The target is antibiotic biosynthesis monooxygenase from Gammaproteobacteria.

Target sequence: MSVYYLSARIRATDTQRLDETRRKLAELATVTRKEPACHLFSAFEDSQRSGDFILWECWEGKAGLEAHHAYRHTREYLAQELTEVVEITELTALLRKEL

Starting antibody Fv, with heavy (HC) and light (LC) chains each numbered sequentially: VH: EVQLVESGGGLVQPGGSLRLSCAASGFTMSNYYMNWVRQAPGKGLEWVGEIRGKARKGTTHYAESVKGRFTISRDDSKNSLYLQMNSLKTEDTAVYYCARYKLFWVPAEDEDDNKMPWGQGTTVTVSS VL: DIVMTQTPLSLSVTPGQPASISCKSSQSVNYYVSISFLNWVLQKPGQSPQRLIYEASKRDSGVPDRFSGSGSGTDFTLKISRVEAEDVGVYYCMQSLKGFTFGQGTKLEIK

Backbone model:
């Protein structure tokens, strides 16, 4: 199984729309978790920096993430420009066993 | 019919100022990113700057070569884009185009919305 | 800053034959890790530029299907399966992730 882990720090673009951003991001996470290639999609707000969020993600390979970005629900969220990407960190699981 | 028409080009001395306009018709400009792009004689295309749409409150960004000298603004009530050029240099001599840009994930409503229109350009010559 | 490098800079093609243009960026032009903000723009002689391809591989409305784009991240290709006389002009790749950055252009001529 080829799994792809990453985390993303994203930031609200408009503090006057922050409540809307929280709601829409939570909706995105709920729908995203139903995608066939999604193993994990969790959204958290940084408790020490309001309007910054951490997404913790795991996909069925990079192709799973590509499929996520092609879904209408994802593109509709992105089109609202409610958040922007600050940083992406690709991750490797610790203590992996290889054959 | 979607159109962009630039105007305001001309001959100006180094150190002078000039204001370009771009009139949009056939679409409502307010939600689009708008860009200025220039082309010096015999050269390729060079980005000048952008002004974002309503969702990003019209924030602007500029190429390093023009930062501090050029200012992009928009008047969505007149469906118009502007480029104020100050402290002009001979290397600013070019044809100036305005162009509409839509982020790739924004769905197109019709054929014209799924295009990137450019104007016909207006010529700026900076010469002694 | 992102630098876009095209090869070749000039191409002379017999009508009906294929053409291929390469574009390389100095850093990834992908949003997130997957959506490539890469465009192909054609400027025909005496005309304003017109976009042909966006998102690396998607054709704008009205662009013939003989034009195809491919690639991701830093390496991109534009192909014309059968060059026609109307295809003459200068082709630019353009990243649109952070402002616009153009390649140097590839001049396509009919032999």
């Amino acid at each position: 199984m080829s799994v792809y882990y990453l985390s993303a720090r994203i930031r609200a673009t408009d503090t006057q729309r922050l409540d809307e951003t929280r709601r829409k991001l939570a909706e995105l996470a709920t729908v995203t978790r139903k995608e066939p290639a999604c193993h994990l999609f969790s959204a958290f707000e940084d408790s020490q920096r309001s309007g910054d969020f951490i997404l913790w993600e795991c996909w069925e390979g990079k192709a799973g993430l590509e499929a996520h970005h092609a879904y209408r629900h994802t593109r509709e969220y992105l089109a609202q420009e409610l958040t922007e990407v600050v940083e992406i960190t690709e991750l490797t699981a610790l203590l992996r066993k290889e054959l | 019919e979607v159109q962009l028409v630039e105007s305001g080009g001309g001959l100006v001395q180094p150190g002078g100022s000039l204001r370009l306009s771009c009139a949009a018709s056939g679409f409502t400009m307010s939600n689009y990113y708008m860009n200025w792009v220039r082309q010096a004689p015999g050269k390729g295309l060079e980005w000048v700057g952008e002004i974002r749409g309503k969702a990003r409150k019209g924030t602007t960004h500029y190429a390093e070569s023009v930062k501090g000298r050029f200012t992009i603004s928009r008047d969505d009530s007149k469906n118009s884009l502007y480029l104020q050029m100050n402290s002009l240099k001979t290397e600013d001599t070019a044809v100036y185009y305005c162009a509409r840009y839509k982020l790739f994930w924004v769905p197109a409503e019709d054929e014209d919305d799924n295009k990137m229109p450019w104007g016909q350009g207006t010529t700026v010559t900076v010469s002694s | 800053d992102i630098v876009m490098t095209q090869t070749p800079l000039s191409l002379s093609v017999t009508p009906g034959q294929p053409a291929s243009i390469s574009c390389k960026s100095s850093q990834s032009v992908n949003y997130y890790v997957s959506i490539s903000f890469l465009n192909w723009v054609l400027q025909k002689p005496g005309q304003s530029p017109q976009r042909l391809i966006y998102e690396a591989s998607k054709r704008d409305s009205g662009v013939p299907d003989r034009f195809s784009g491919s690639g991701s991240g830093t390496d991109f290709t534009l192909k014309i399966s059968r060059v026609e006389a109307e295809d003459v002009g200068v082709y630019y790749c353009m990243q649109s992730l952070k402002g616009f950055t153009f390649g140097q252009g590839t001049k396509l001529e009919i032999k």

Every structure and binding outcome described here is a computational prediction, not a measurement.

## LC Y32L and V33T

What happens when LC Y32L and V33T are made together? Predicted binding is far weaker, and the starting design remains the current lead. LC Y32 originally lies among target L6, A8, L65, H69, V85 and I88 and hydrogen bonds to target E57, while LC V33 touches target Y4 and L65. The mutant cannot be placed reliably. Losing the ring or adding polarity beside hydrophobic residues could each contribute.

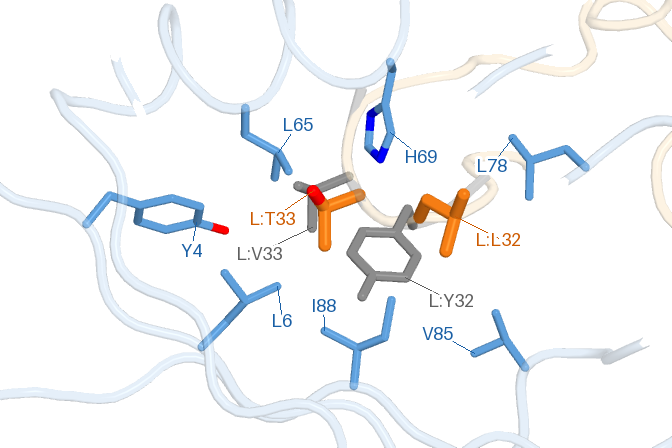
LC Y32L and V33T near target Y4, L65, H69 and V85, with old side chains gray, new ones orange and target residues blue. Dashes in these pictures mark polar contacts in a single prediction; a bond that most other predictions lack is treated as absent in the text.

## LC I35L

Are two isomers interchangeable in LC I35L? The mutant is inferior by the score. Isoleucine rests against target H69, whereas leucine leaves it and only grazes target R75. The residues are equal in size, so the position of the branch probably matters.

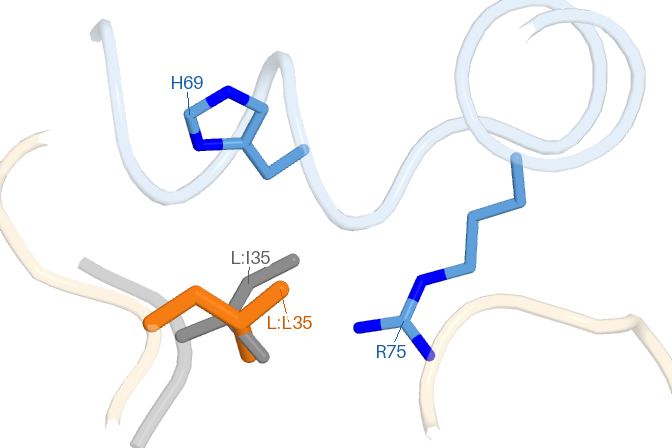
LC I35L with target H69 and R75.

## LC Y32F and K58G

How does LC Y32F combined with LC K58G fare? The predicted effect is positive, and this mutant becomes the current lead. LC F32 gives up the hydrogen bond to target E57 but keeps most of the ring's packing. LC G58 removes a positive charge near target R75, plausibly easing repulsion.

The HC contacts shift too: F104 gains target L78 and A79, and V106 gains target R72, while L103 and W105 lose contacts. This comparison cannot assign the gain to either mutation.

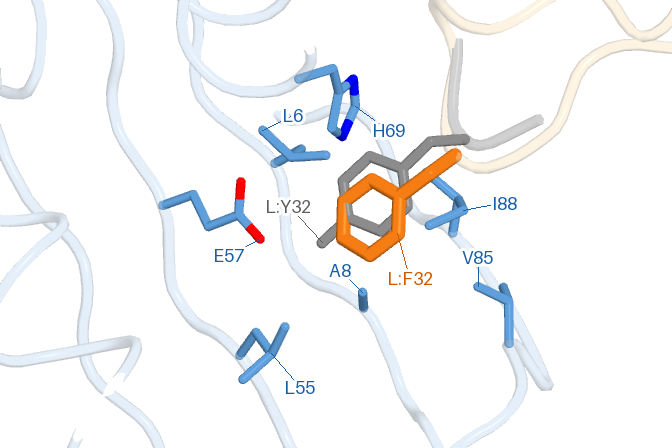
LC Y32F among target L6, A8, L55, E57, H69, V85 and I88.

## LC E55D

What does shortening an acidic side chain with LC E55D do? It is predicted to weaken binding greatly. LC E55 forms a salt bridge with target R75, and the mutant has no dependable binding arrangement. Aspartate keeps the charge but is a methylene shorter, which suggests that reach matters here.

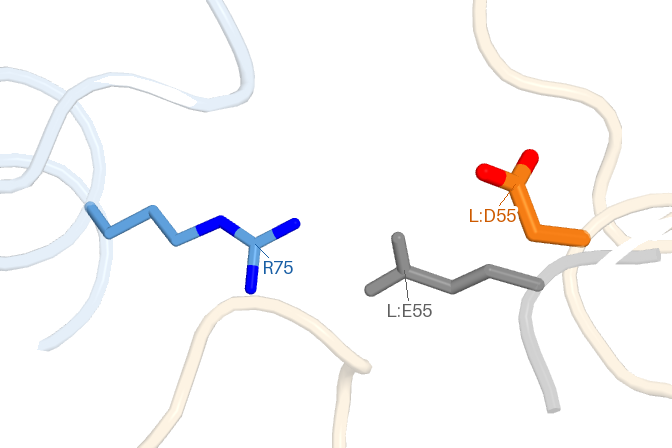
LC E55D with target R75.

## LC S34T

What comes of the methyl group added by LC S34T? Predicted binding is stronger, so the mutation joins LC Y32F and K58G in the current lead. Threonine keeps serine's hydrogen bond to target H69 and its contact with target E66, and also meets target L65. The likely benefit is extra hydrophobic packing with the hydroxyl preserved.

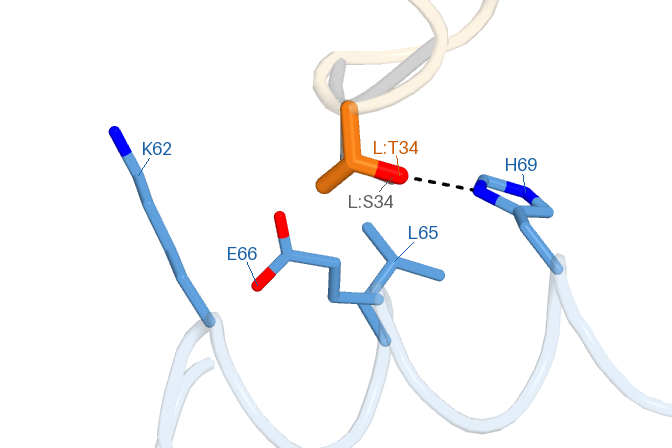
LC S34T beside target K62, L65, E66 and H69.

## HC F104G and LC T34L

How does the current lead respond to HC F104G with LC T34L? The pair is predicted to be highly damaging. HC F104 lies against target L78, A79 and E81, while glycine offers only a backbone hydrogen bond to A79. LC L34 touches target K62 and L65 but lacks the hydroxyl that bonds to target H69. Nearby, LC F32 loses target A8, L55 and E57. Either mutation, or both, could be responsible.

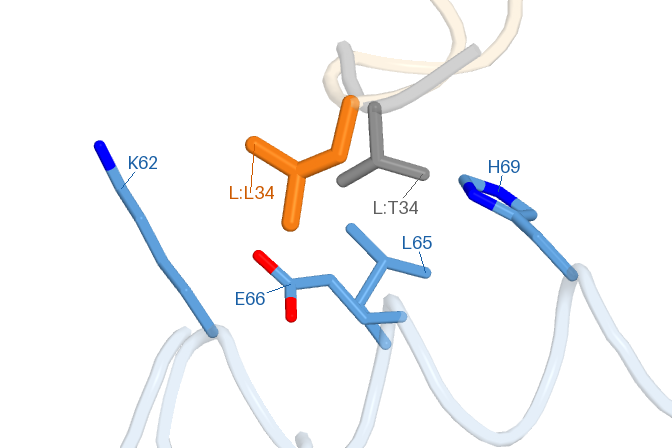
LC T34L beside target K62, L65, E66 and H69.

## HC R56Y

What follows when HC R56Y exchanges a charge for an aromatic ring? The mutant is far inferior by the score. Arginine forms salt bridges with target E81 and E84. Tyrosine still touches target T13 and hydrogen bonds to E81, but cannot balance the acidic charges. HC Y33 also loses its hold on target E81, probably adding to the cost.

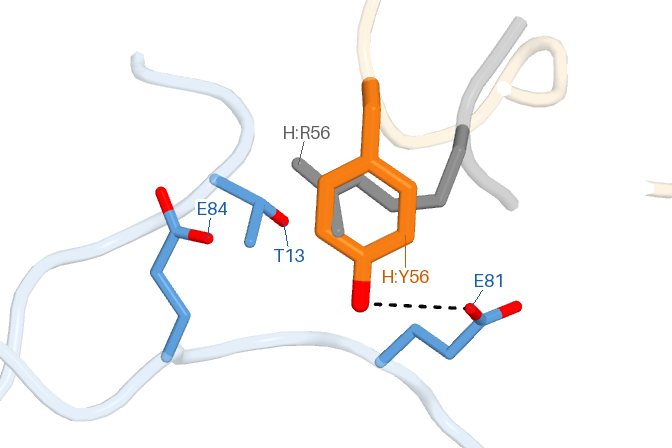
HC R56Y with target T13, E81 and E84.

## HC R56K

How does HC R56K, which keeps the charge, compare with the current lead? Its predicted effect is negative, though less severe than that of tyrosine. Lysine retains the contact with target T13 and the salt bridge to target E81, but loses target E84. Arginine's broad guanidinium group seems better suited to spanning these glutamates.

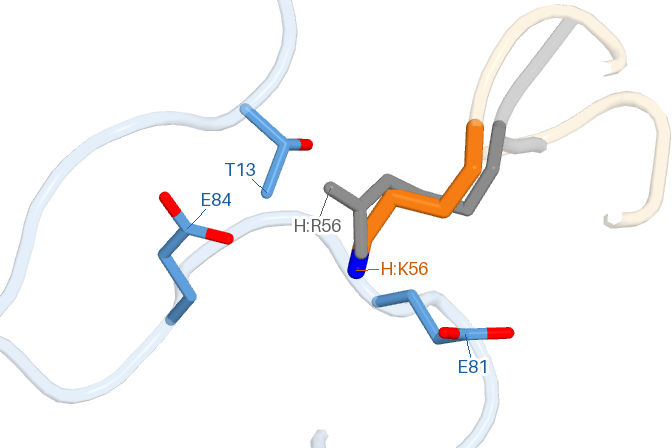
HC R56K with target T13, E81 and E84.

## HC F104M

Can a flexible hydrophobic chain replace a ring in HC F104M? Predicted binding is much weaker. Phenylalanine covers target L78, A79 and E81 at the end of a helix, whereas methionine contacts target R75 instead. LC F32 also loses touch with target E57. A flat, rigid ring appears to fit this surface in a way that methionine does not.

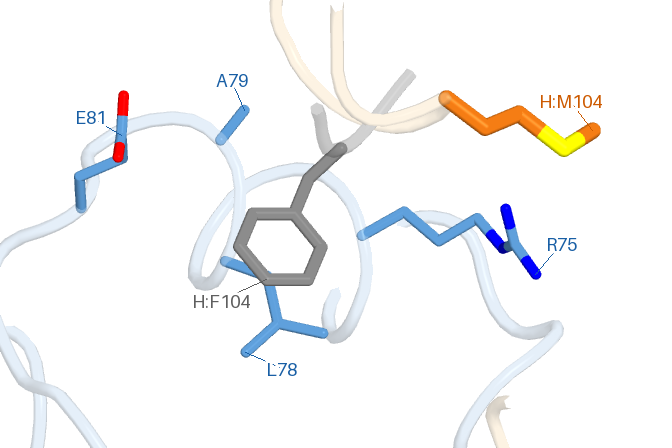
HC F104M near target R75, L78, A79 and E81.

## LC T34K

What does LC T34K do by placing a positive charge near target E66? It is predicted to weaken binding sharply. Threonine fits against target L65 and E66 and hydrogen bonds to target H69. The mutant yields no trustworthy complex, so its contacts are unknown, but lysine may be too long for a site that accommodates serine and threonine.

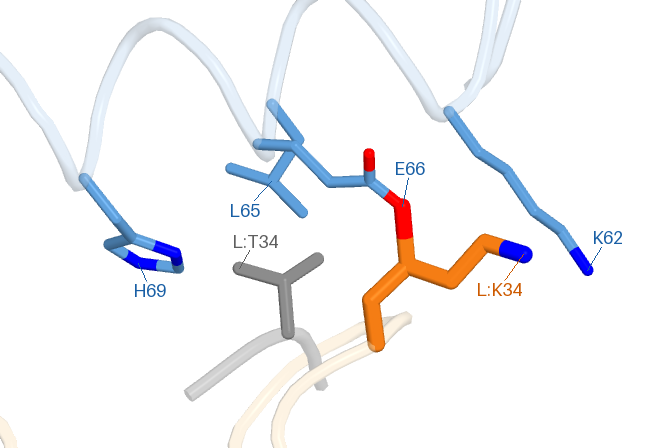
LC T34K beside target K62, L65, E66 and H69.

## HC V106I

How much difference does the extra carbon of HC V106I make? The predicted effect is strongly negative. In the current lead, valine sits against target E76, while isoleucine merely brushes target R72 and E76. The larger side chain may sit poorly on the helix, although this modest contact change does not fully explain so large a drop.

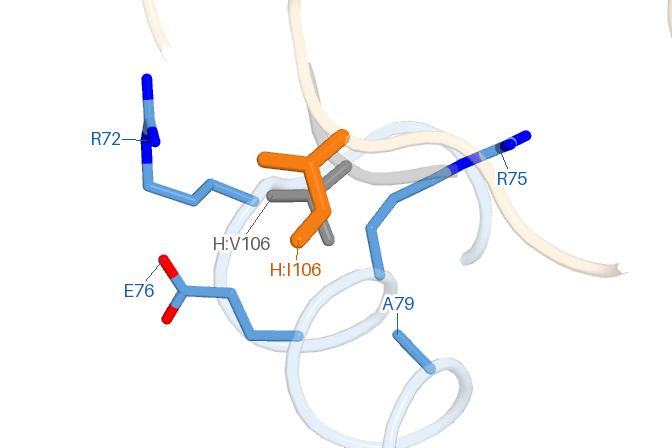
HC V106I near target R72, R75, E76 and A79.

## HC K57H

What is the effect of HC K57H? It is predicted to be tolerated, with essentially no change, and the current lead keeps lysine. The salt bridge to target D14 becomes a hydrogen bond to the same loop residue. A polar contact apparently suffices there.

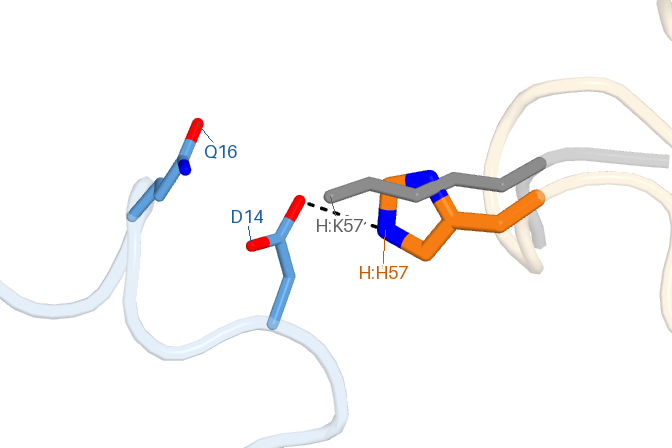
HC K57H with target D14 and Q16.

## LC E55N

Can a neutral amide stand in for the acid in LC E55N? The mutant is far inferior by the score. The salt bridge to target R75 disappears, and asparagine finds no lasting partner. HC F104 and V106 also lose packing on that target helix, while HC L103 and W105 gain contacts. Together with LC E55D, this suggests that the position needs glutamate's length and probably its charge too.

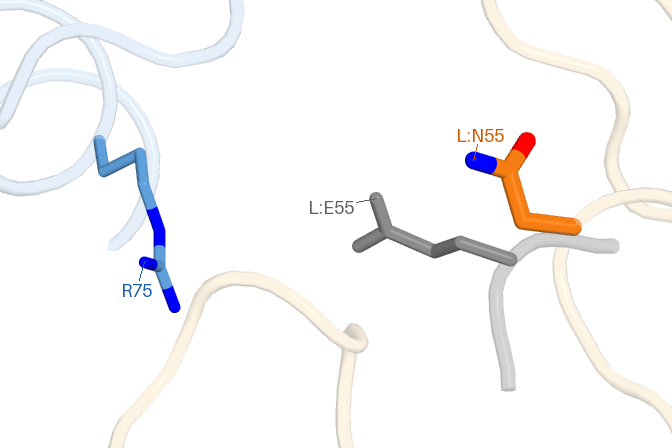
LC E55N with target R75.

## LC V33P

What happens when LC V33P puts proline into this binding loop? Predicted binding is much weaker. Proline keeps valine's contact with target L65 and adds target I88, so local packing does not explain the result. Its constrained backbone may alter how the antibody sits, consistent with HC F104 losing target A79, HC W105 its hydrogen bond to target R75, and HC V106 target E76.

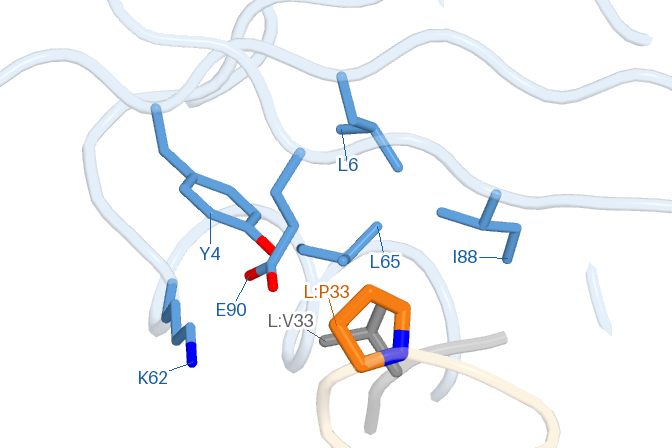
LC V33P near target Y4, K62, L65 and I88.

## LC F32L

How does an aliphatic side chain compare with the ring in LC F32L? The mutant is about equal by the score, and the current lead is unchanged. Leucine keeps target H69 and V85 and gains target L78, while giving up target L6, A8, L55, E57 and I88. Phenylalanine's wider packing thus seems to bring little net benefit. This also casts suspicion on LC V33T in the earlier double mutant, though it is not tested alone.

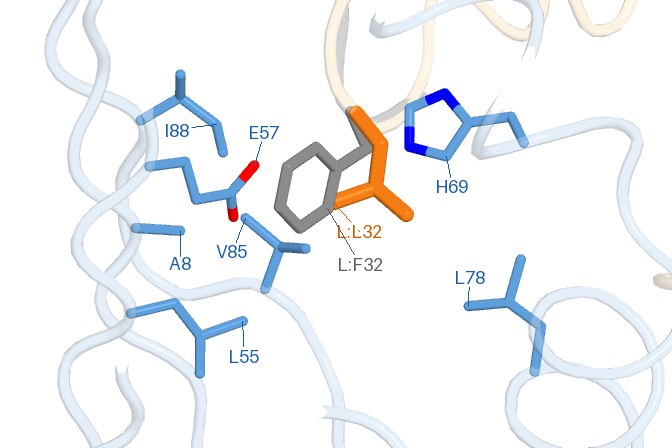
LC F32L among target A8, L55, E57, H69, L78, V85 and I88.

## HC Y33D

What results from introducing an acid with HC Y33D? The mutation is predicted to be severely damaging. Tyrosine lies against target E81 and hydrogen bonds to it, while the mutant's placement on the target is uncertain. Aspartate lacks both the ring and the hydroxyl donor, and would probably repel that glutamate.

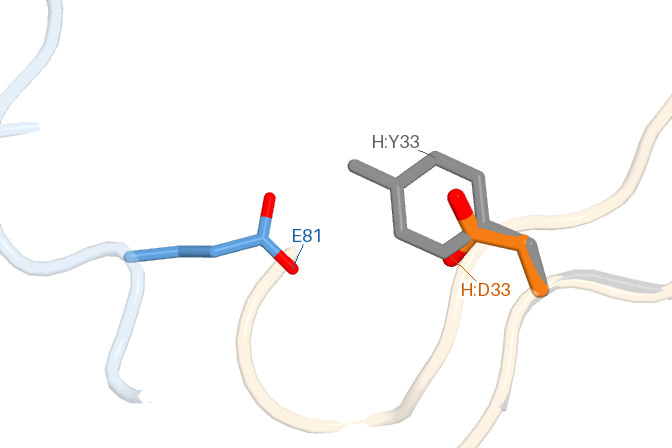
HC Y33D near target E81, with the mutant overlaid on the current lead's pose.

## LC F32Y

What does restoring the hydroxyl with LC F32Y do? It is predicted to strengthen binding, and the mutant becomes the current lead. Tyrosine keeps the ring against target A8, H69, V85 and I88 and regains the hydrogen bond to target E57, although it loses target L6 and L55. That bond is the likeliest reason it outperforms phenylalanine. By inference, the earlier gain from LC Y32F with K58G comes from K58G, though the background now differs at LC position 34.

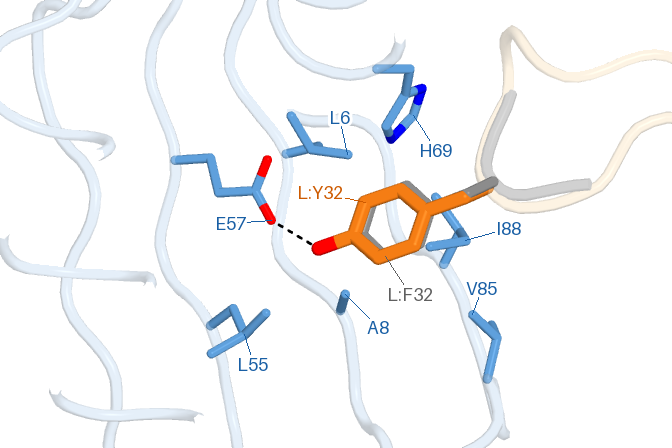
LC F32Y among target L6, A8, L55, E57, H69, V85 and I88.

## What the predictions favor

The best design overall differs from the start by LC S34T and K58G, and its predicted binding is far stronger.

Final sequence: VH: EVQLVESGGGLVQPGGSLRLSCAASGFTMSNYYMNWVRQAPGKGLEWVGEIRGKARKGTTHYAESVKGRFTISRDDSKNSLYLQMNSLKTEDTAVYYCARYKLFWVPAEDEDDNKMPWGQGTTVTVSS VL: DIVMTQTPLSLSVTPGQPASISCKSSQSVNYYVTISFLNWVLQKPGQSPQRLIYEASGRDSGVPDRFSGSGSGTDFTLKISRVEAEDVGVYYCMQSLKGFTFGQGTKLEIK

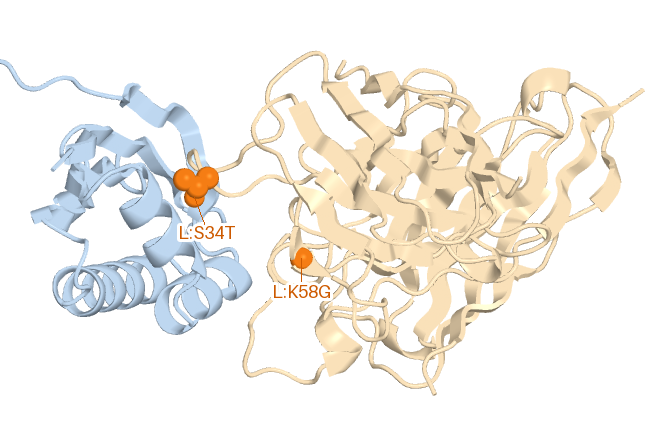
The whole final complex, with the target pale blue, the binder pale orange and side chains that differ from the start as orange spheres.

On the LC, the predictions favor tyrosine at 32, where it packs against the target's strands and hydrogen bonds to target E57. They favor valine at 33 against target L65, and isoleucine at 35 against target H69. LC position 34 does best with a small hydroxyl-bearing residue, preferably threonine, that can bond to target H69. Near target R75, the preference is for glutamate at LC 55 and, less certainly, no positive charge at LC 58.

On the HC, the acidic patch of target E81 and E84 is best met by tyrosine at 33 and arginine at 56. Phenylalanine at HC 104 and valine at HC 106 suit the helix bearing target E76, L78 and A79. HC 57 is more permissive, accepting lysine or histidine opposite target D14.

The predictions argue against an acid at HC 33, proline at LC 33, a long side chain at LC 34 and a shorter one at LC 55. They also discourage treating hydrophobic residues as interchangeable at LC 35, HC 104 and HC 106, where even a conservative change of shape weakens predicted binding.